The starting design is a 68-residue helical minibinder set against a type II toxin-antitoxin system VapC family toxin from Nevskia. All structures and outcomes here are computational predictions, and none comes from an assay.

Target sequence: MRLLLDSSVCIAVMRDRPKGSRRLAESWSRSDTAVSSIVLAELEVGARLSARPEQAREALDRLLENLSITPFDQAAAERYGSLRASLQAAGRLIGPLDMLIAAHALSLNLPLLTGNVREFERVPGLQVISLDEA

Starting design: SEEEREKKKEKEMKKVERAMRRLEKKKKKFEKRVKAGEMTDQEIENQETALEVREKYLEAQKEDIEEQ

Predicted starting complex, target first:
């Protein structure tokens, strides 16, 4: 396992926006690229609320063909406790779901690929890879 | 117009090519740090992943422009 994705990357791939996102995703495999079960939960909500739910379901299923799903486990929860306490003491909280995703990446010692660099750069020790750098 | 489309396509390709040159410079800087013993094995692995992702994304953008 070499790479964790956040929700913004998954959405970018399903919509192919920015252009090239879908082609990048074709290079992924379940042995090296994963999403947190937290991210999957967000994507499942999105698929159900979509204006075109059948198309959204197909896109989500296609996305998951090349990805593994990593359960948010006890190690991730322990890292989340440390991360949230540190950020709260410093007055630097980020979005609650983003904090869970960041803690999960930290617990796995994996870089996070994201379109939301500004948010995740606030997380100490997290290696952030930008989708949008060109 | 067709001329405006070709100019826009050329402009987009030049942006990707500049980003590829910046990526090449980052790779050379990375190689120097590794030779200098400045990185742990985990840091090396993570940086290799980051460079690979960026390269594949730029290649994907280039292919999409060429197909327009």
């Amino acid at each position: 396992m070499r790479l964790l994705l956040d929700s913004s990357v998954c959405i970018a791939v399903m919509r192919d926006r920015p252009k090239g996102s879908r082609r990048l995703a074709e290079s992924w495999s379940r042995s090296d690229t994963a999403v947190s079960s937290i991210v999957l939960a967000e994507l499942e909500v999105g698929a159900r609320l979509s204006a075109r739910p059948e198309q959204a379901r197909e896109a989500l299923d296609r996305l998951l063909e090349n990805l593994s799903i990593t359960p948010f486990d006890q190690a991730a929860a322990e890292r989340y406790g440390s991360l949230r306490a540190s950020l709260q003491a410093a007055g630097r909280l980020i979005g609650p779901l983003d904090m869970l995703i960041a803690a999960h990446a930290l617990s796995l010692n994996l870089p996070l690929l994201t379109g939301n660099v500004r948010e995740f750069e606030r997380v100490p020790g997290l290696q952030v890879i930008s989708l949008d750098e060109a | 117009s067709e001329e405006e489309r070709e100019k826009k396509k050329e402009k987009e390709m030049k942006k990707v090519e500049r980003a590829m040159r910046r990526l090449e410079k980052k790779k050379k800087k990375f190689e120097k740090r590794v030779k200098a013993g400045e990185m742990t094995d985990q840091e090396i692995e993570n940086q290799e992943t980051a460079l690979e992702v960026r390269e594949k994304y730029l290649e994907a953008q280039k292919e999409d422009i060429e197909e327009q």

The binder meets the target mainly through its second helix. Early in that helix, N46 hydrogen-bonds to the backbone of target Q127, while T49 and E52 engage target R2. In the middle, A50 rests on target I129, V53 on target L113 and I129, and Y57 on target L24 and L131. Further along, A60 lies against target G20 and R23, and the binder's E63, D64 and E67 form salt bridges with that arginine. From the first helix, K26 pairs with target E133.

## Candidate 1: E48M

E48M, when placed in the starting design, is predicted to leave binding about where it was. Neither glutamate nor methionine keeps a lasting hold on the target from this second-helix position, so the new hydrophobic side chain has nothing there to cover. The starting design remains the running best.

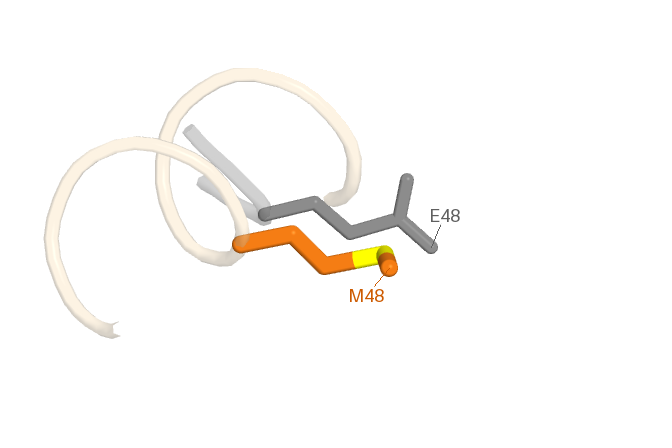
E48M is shown with no target residue near enough to draw; close-ups use gray for the old side chain, orange for the new and blue for the target. Only one of the repeated predictions is pictured each time, with dashes for its possible hydrogen bonds; a bond that most other predictions lack is treated as absent in the text.

## Candidate 2: A50V

In our computational screen, A50V is predicted to weaken binding. The binder's alanine sits against target I129, and with valine the complex can no longer be modelled reliably. Branching so close to the backbone may fit this spot poorly, though there are no dependable contacts to confirm that. The edit is dropped.

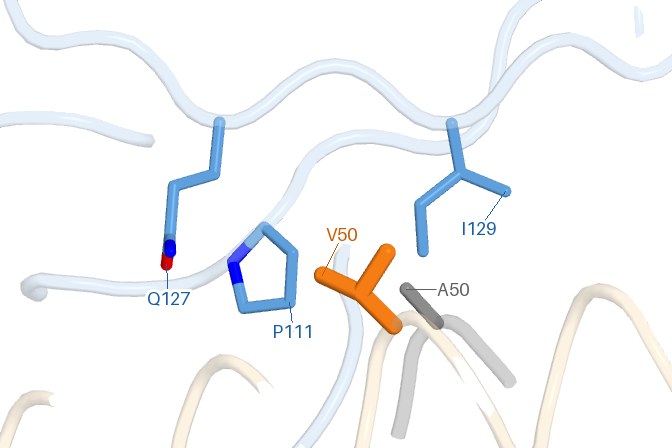
A50V is shown with target P111, Q127 and I129.

## Candidate 3: A50M

When A50M is applied, contact with the target should weaken. Methionine is unbranched and flexible, yet it too leaves the binder without a trustworthy placement. Branching alone therefore seems not to be the problem, and alanine may simply let the helix settle more easily against target I129. A50 stays.

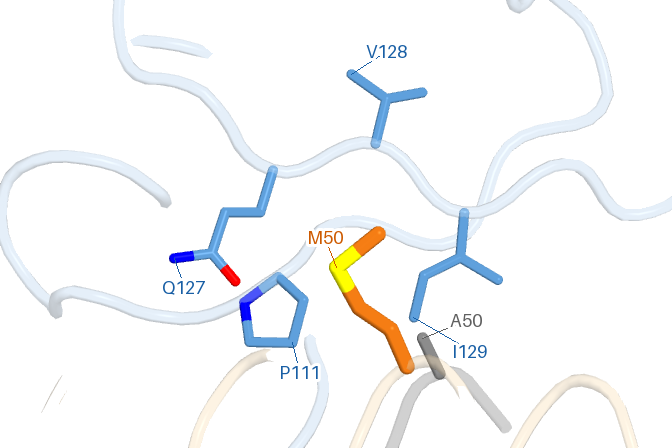
A50M is shown with target P111, Q127, V128 and I129.

## Candidate 4: A60Q

A60Q, when placed in the running best, leaves predicted binding roughly unchanged. Glutamine stays against target R23 and hydrogen-bonds to its backbone, but gives up alanine's contact with target G20. Elsewhere, binder N46 gains a bond to the backbone of target N109, while binder E67 loses its salt bridge to target R23. Gains and losses may cancel, and the edit is not kept.

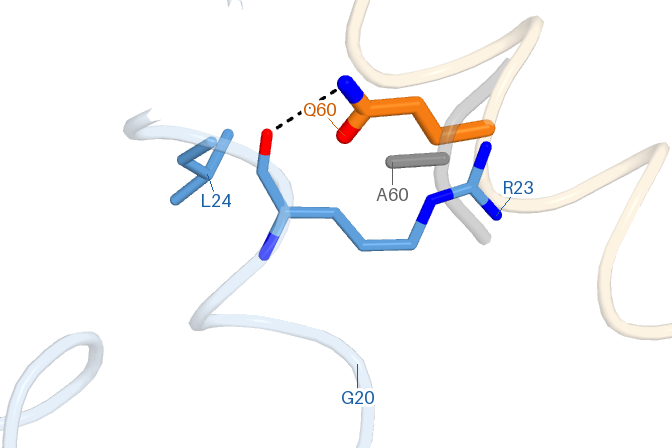
A60Q is shown with target G20, R23 and L24.

## Candidate 5: A60I

In our computational screen, A60I is predicted to strengthen binding. Isoleucine keeps alanine's contacts with target G20 and R23 and extends to target L24, which binder K56 now also meets. The changes at binder N46 and E67 match those seen with glutamine, so they are unlikely to explain the gain. More probably, a larger nonpolar side chain suits the surface formed by the leucine and the arginine's carbon chain. This design becomes the running best.

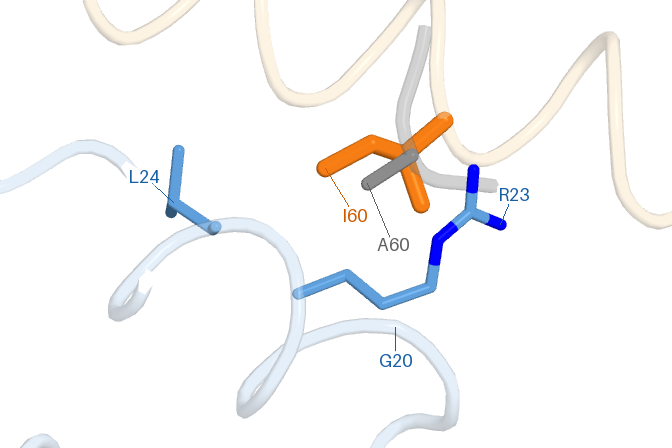
A60I is shown with target G20, R23 and L24.

## Candidate 6: Y57V

When Y57V is applied, contact with the target should persist at about the same strength. Valine still meets target L131 but falls short of target L24. Binder V53 picks up target I129 and binder K56 pairs with target E26, while binder D64 loses its salt bridge to target R23. The even result suggests that tyrosine's ring adds little over a smaller hydrophobic group. The running best keeps Y57.

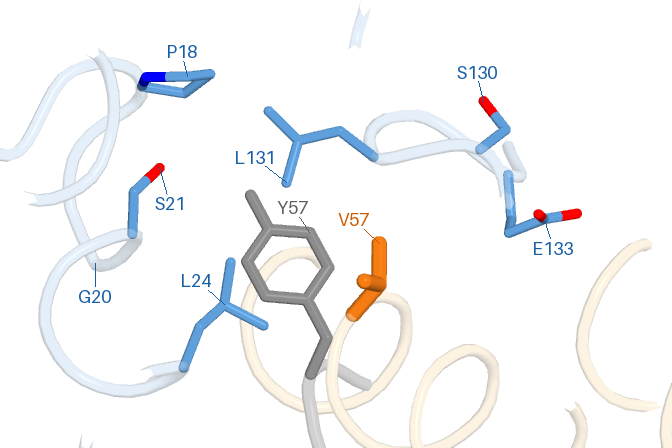
Y57V is shown with nearby target residues, including P18, L24 and L131.

## Candidate 7: D64E

D64E, when placed in the running best, shifts predicted binding favorably. Both acids form a salt bridge with target R23, but glutamate, one methylene longer, also lies against target K19 and G20. Binder Q61 gains a hydrogen bond to the backbone of target K19 as well. The extra reach appears to seat this end of the helix on the target loop without sacrificing the charge pair. D64E is carried forward.

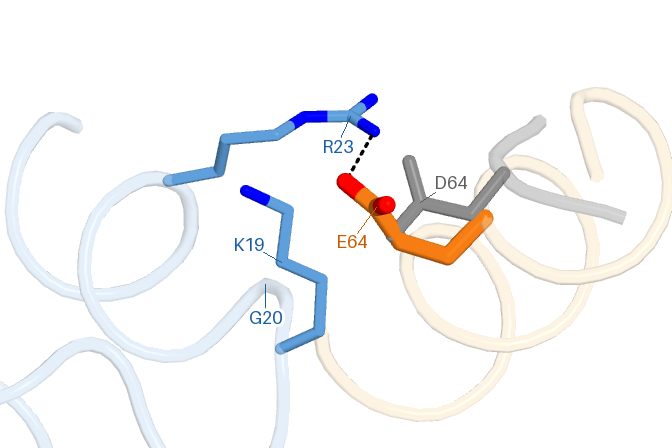
D64E is shown with target K19, G20 and R23.

## Candidate 8: T49Y and E63Y

In our computational screen, T49Y with E63Y is predicted to weaken binding. Binder Y49 reaches target S27, D32 and T33, but lacks threonine's hydrogen bond to target R2 and its contact with target P111. Binder Y63 only grazes target R23, where glutamate made a salt bridge.

The binder also moves on the target, making some new contacts but breaking the links from its N46, Q47 and E52 to target N109, Q127 and R2, respectively. Either tyrosine could be responsible, and neither is kept.

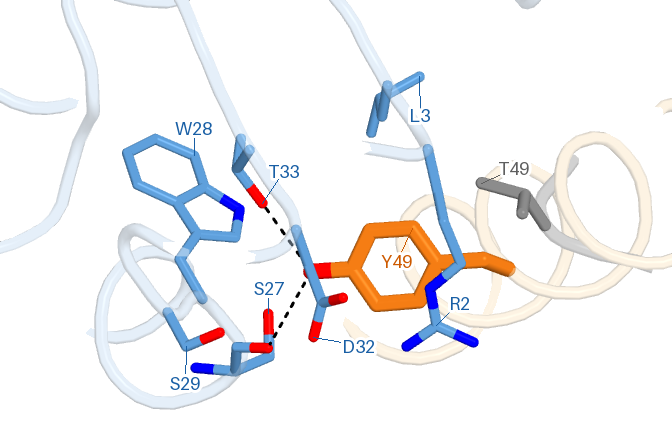
T49Y is shown with nearby target residues, including R2, L3, S27, D32 and T33.

## Candidate 9: I60T

When I60T is applied, contact with the target should weaken. Threonine still touches target G20 and R23 but loses target L24, and hydrogen bonds around target N109 and Q127 rearrange. Threonine shares isoleucine's branching but is shorter and polar, which supports the idea that nonpolar reach toward the leucine matters. I60 stays.

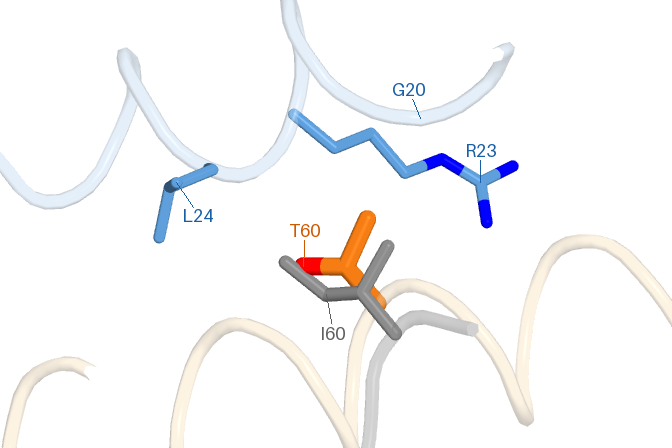
I60T is shown with target G20, R23 and L24.

## Candidate 10: E64A

E64A, when placed in the running best, shifts predicted binding unfavorably. Alanine merely brushes target K19, giving up both the salt bridge to target R23 and the contact with target G20. Binder Q61 also loses its bond to the loop backbone. Alongside the aspartate comparison, this suggests that position 64 benefits from both length and negative charge. E64 stays.

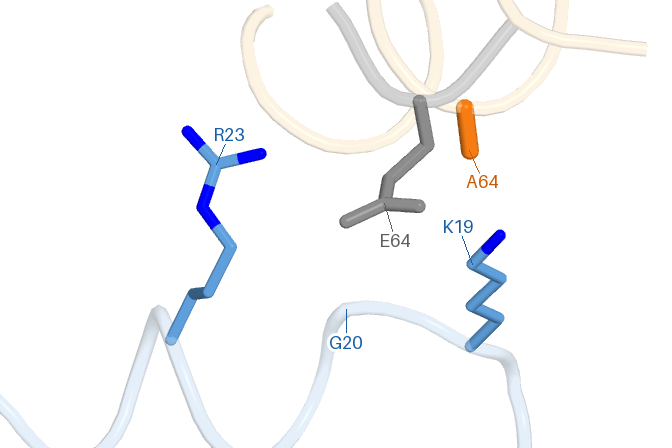
E64A is shown with target K19, G20 and R23.

## Candidate 11: E45D

In our computational screen, E45D is predicted to leave binding essentially unchanged. Either acid makes only glancing contact with target R2, so side-chain length seems to matter little at this edge of the interface. The edit is not kept.

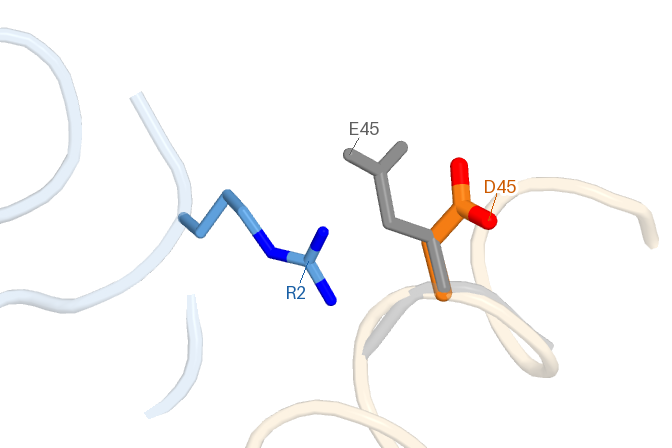
E45D is shown with target R2.

## Candidate 12: A50Y and R54H

When A50Y and R54H are applied together, contact with the target should weaken. Binder Y50 rests on target I129 as alanine did, so a large residue can be accommodated here, although it finds no new partner. Binder H54 touches target I129 and bonds to the backbone of target S130, replacing arginine's bond to the target L131 backbone and its contact with target E133. These contacts do not show which edit is costly, and both are dropped.

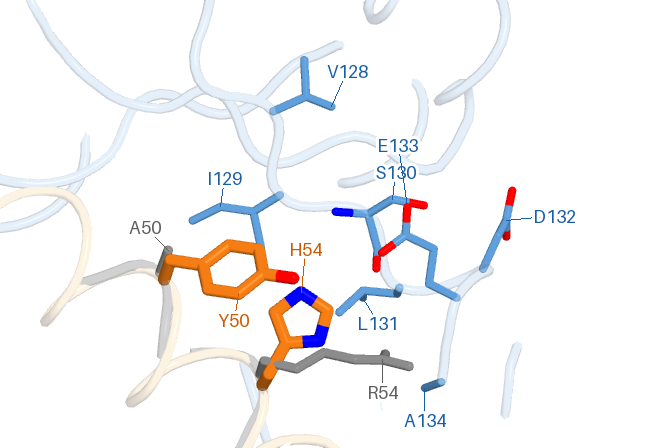
A50Y and R54H are shown with nearby target residues, including I129, S130, L131 and E133.

## Candidate 13: V53Y and I60N

V53Y with I60N, when placed in the running best, shifts predicted binding sharply for the worse. No reliable bound arrangement emerges. Tyrosine may be too bulky where valine meets target L113, and asparagine puts a polar group where isoleucine covered target G20, R23 and L24. Both explanations are plausible, but the pair cannot separate them. Neither edit is kept.

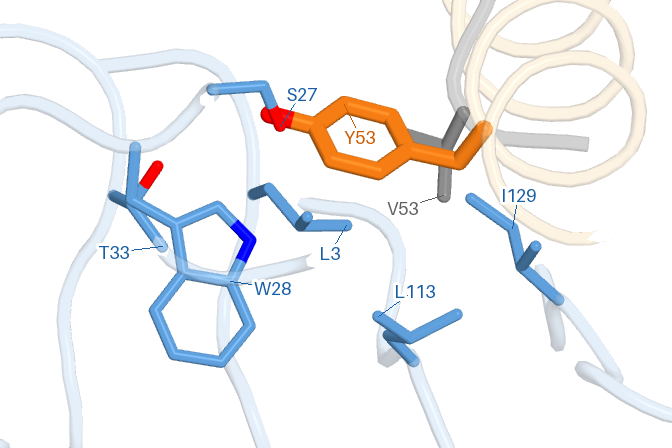
V53Y is shown with nearby target residues, including L3, L113 and I129.

## Candidate 14: K56R

In our computational screen, K56R is predicted to leave binding much as it was. Arginine lies against target L24 just as lysine does, presumably through its carbon chain. It also brings positive charge close to target R23, with no clear net cost. The running best keeps K56.

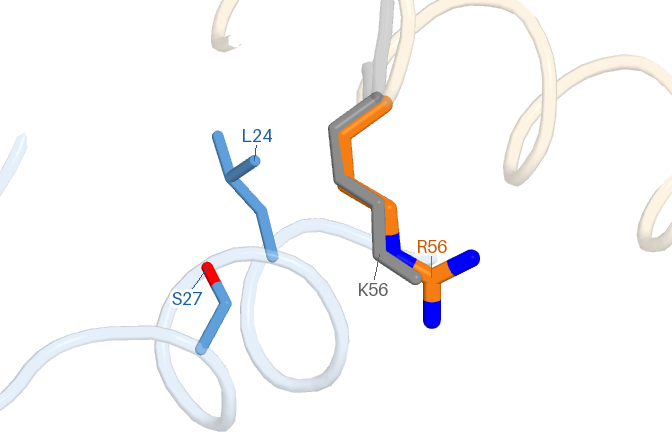
K56R is shown with target L24 and S27.

## Candidate 15: R54K and Y57W

When R54K and Y57W are applied together, contact with the target should strengthen. Binder W57 keeps tyrosine's contacts with target L24 and L131, spreads across target P18, G20 and S21, and hydrogen-bonds to the backbone of target L131. Binder K54 bonds to the backbone of target S130, giving up arginine's contacts with target L131 and E133, and binder V53 gains target I129.

Tryptophan's broad ring and its NH donor offer the likelier explanation, but neither edit is tested alone. Both enter the running best.

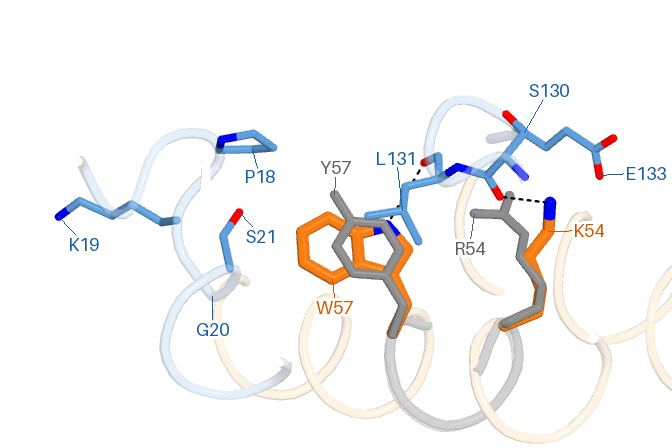
R54K and Y57W are shown with nearby target residues, including P18, G20, S21, S130 and L131.

## Candidate 16: E55Q and Q68M

E55Q with Q68M, when placed in the running best, leaves predicted binding about level. Position 55 is in the binder's second helix and position 68 is its last residue, and neither engages the target consistently before or after editing. The edits are not kept.

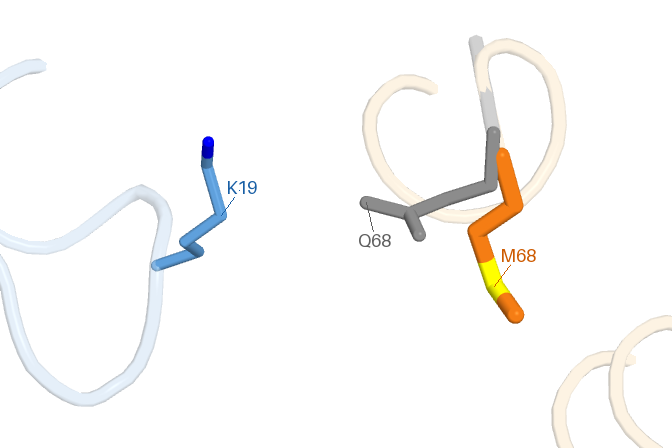
Q68M is shown with target K19.

## Candidate 17: W57G

In our computational screen, W57G is predicted to weaken binding greatly. Glycine retains only a faint touch on target L24, losing the ring's broad coverage and its backbone hydrogen bond. Binder Q61 also lets go of target K19. Glycine may destabilize the helix too, so the drop need not reflect lost contacts alone. W57 stays.

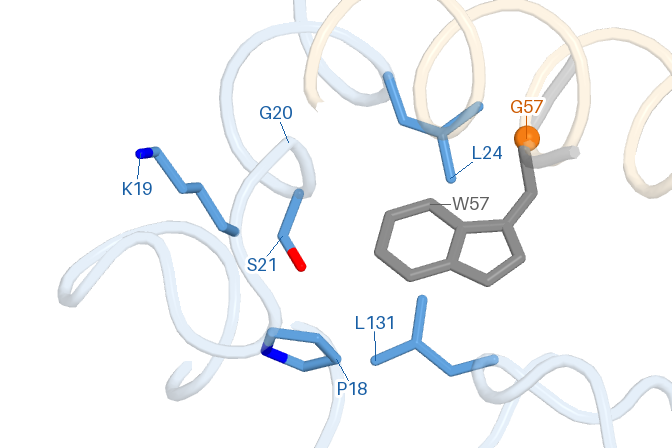
W57G is shown with target P18, K19, G20, S21, L24 and L131.

## Candidate 18: I60Y

When I60Y is applied, contact with the target should weaken. Tyrosine reaches target R23 and L24 but not G20. Its neighbours suffer too: binder K56 leaves target L24, and binder E64 loses target G20 and the salt bridge to target R23. Reaching the leucine seems insufficient if a bulky ring disturbs the surrounding fit. The edit is dropped.

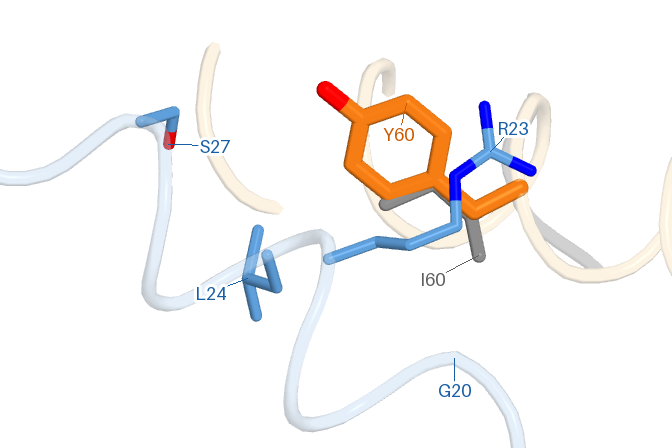
I60Y is shown with target G20, R23, L24 and S27.

## The final design

The best design overall is candidate 15, which carries R54K, Y57W, A60I and D64E. It is predicted to bind far better than the starting design, and its interface is modelled with confidence.

Final design: SEEEREKKKEKEMKKVERAMRRLEKKKKKFEKRVKAGEMTDQEIENQETALEVKEKWLEIQKEEIEEQ

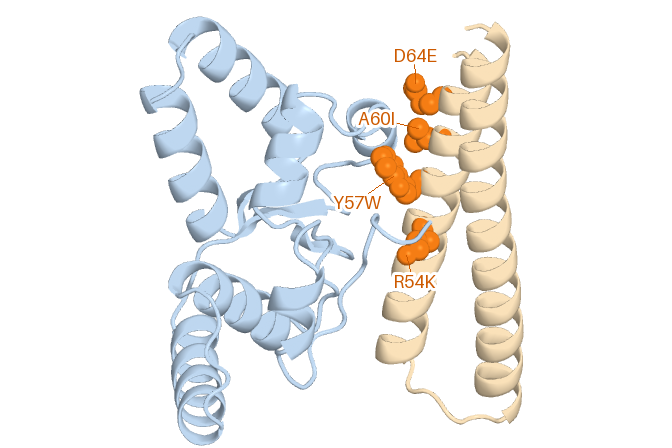
The whole final complex is shown with the target in pale blue, the binder in pale orange and side chains that differ from the start as orange spheres.

## What this target wants

The predictions favor a helix that covers the target's surface around G20, L24 and L131, with binder positions 57, 60 and 64 carrying the clearest preferences. At 57, they favor tryptophan, introduced alongside K54, which spans this surface and bonds to the target backbone. At 60, they favor a medium-sized nonpolar side chain, with isoleucine ahead of alanine, threonine and tyrosine. At 64, they favor glutamate, long enough to lie against the target's K19 and G20 while pairing with its R23.

The favored design also keeps compact residues, A50 and V53, against target I129 and L113. Its T49 and E52 hold target R2, its E63 pairs with target R23, and its K26 with target E133. These roles rest on modelled contacts, since only position 50 among them is edited alone.

The predictions argue against glycine at 57, alanine at 64, valine or methionine at 50, and a small polar residue or a tyrosine ring at 60. The pairs T49Y with E63Y, A50Y with R54H, and especially V53Y with I60N are also disfavored. The edits tried at binder positions 45, 48, 55, 56 and 68 make little predicted difference.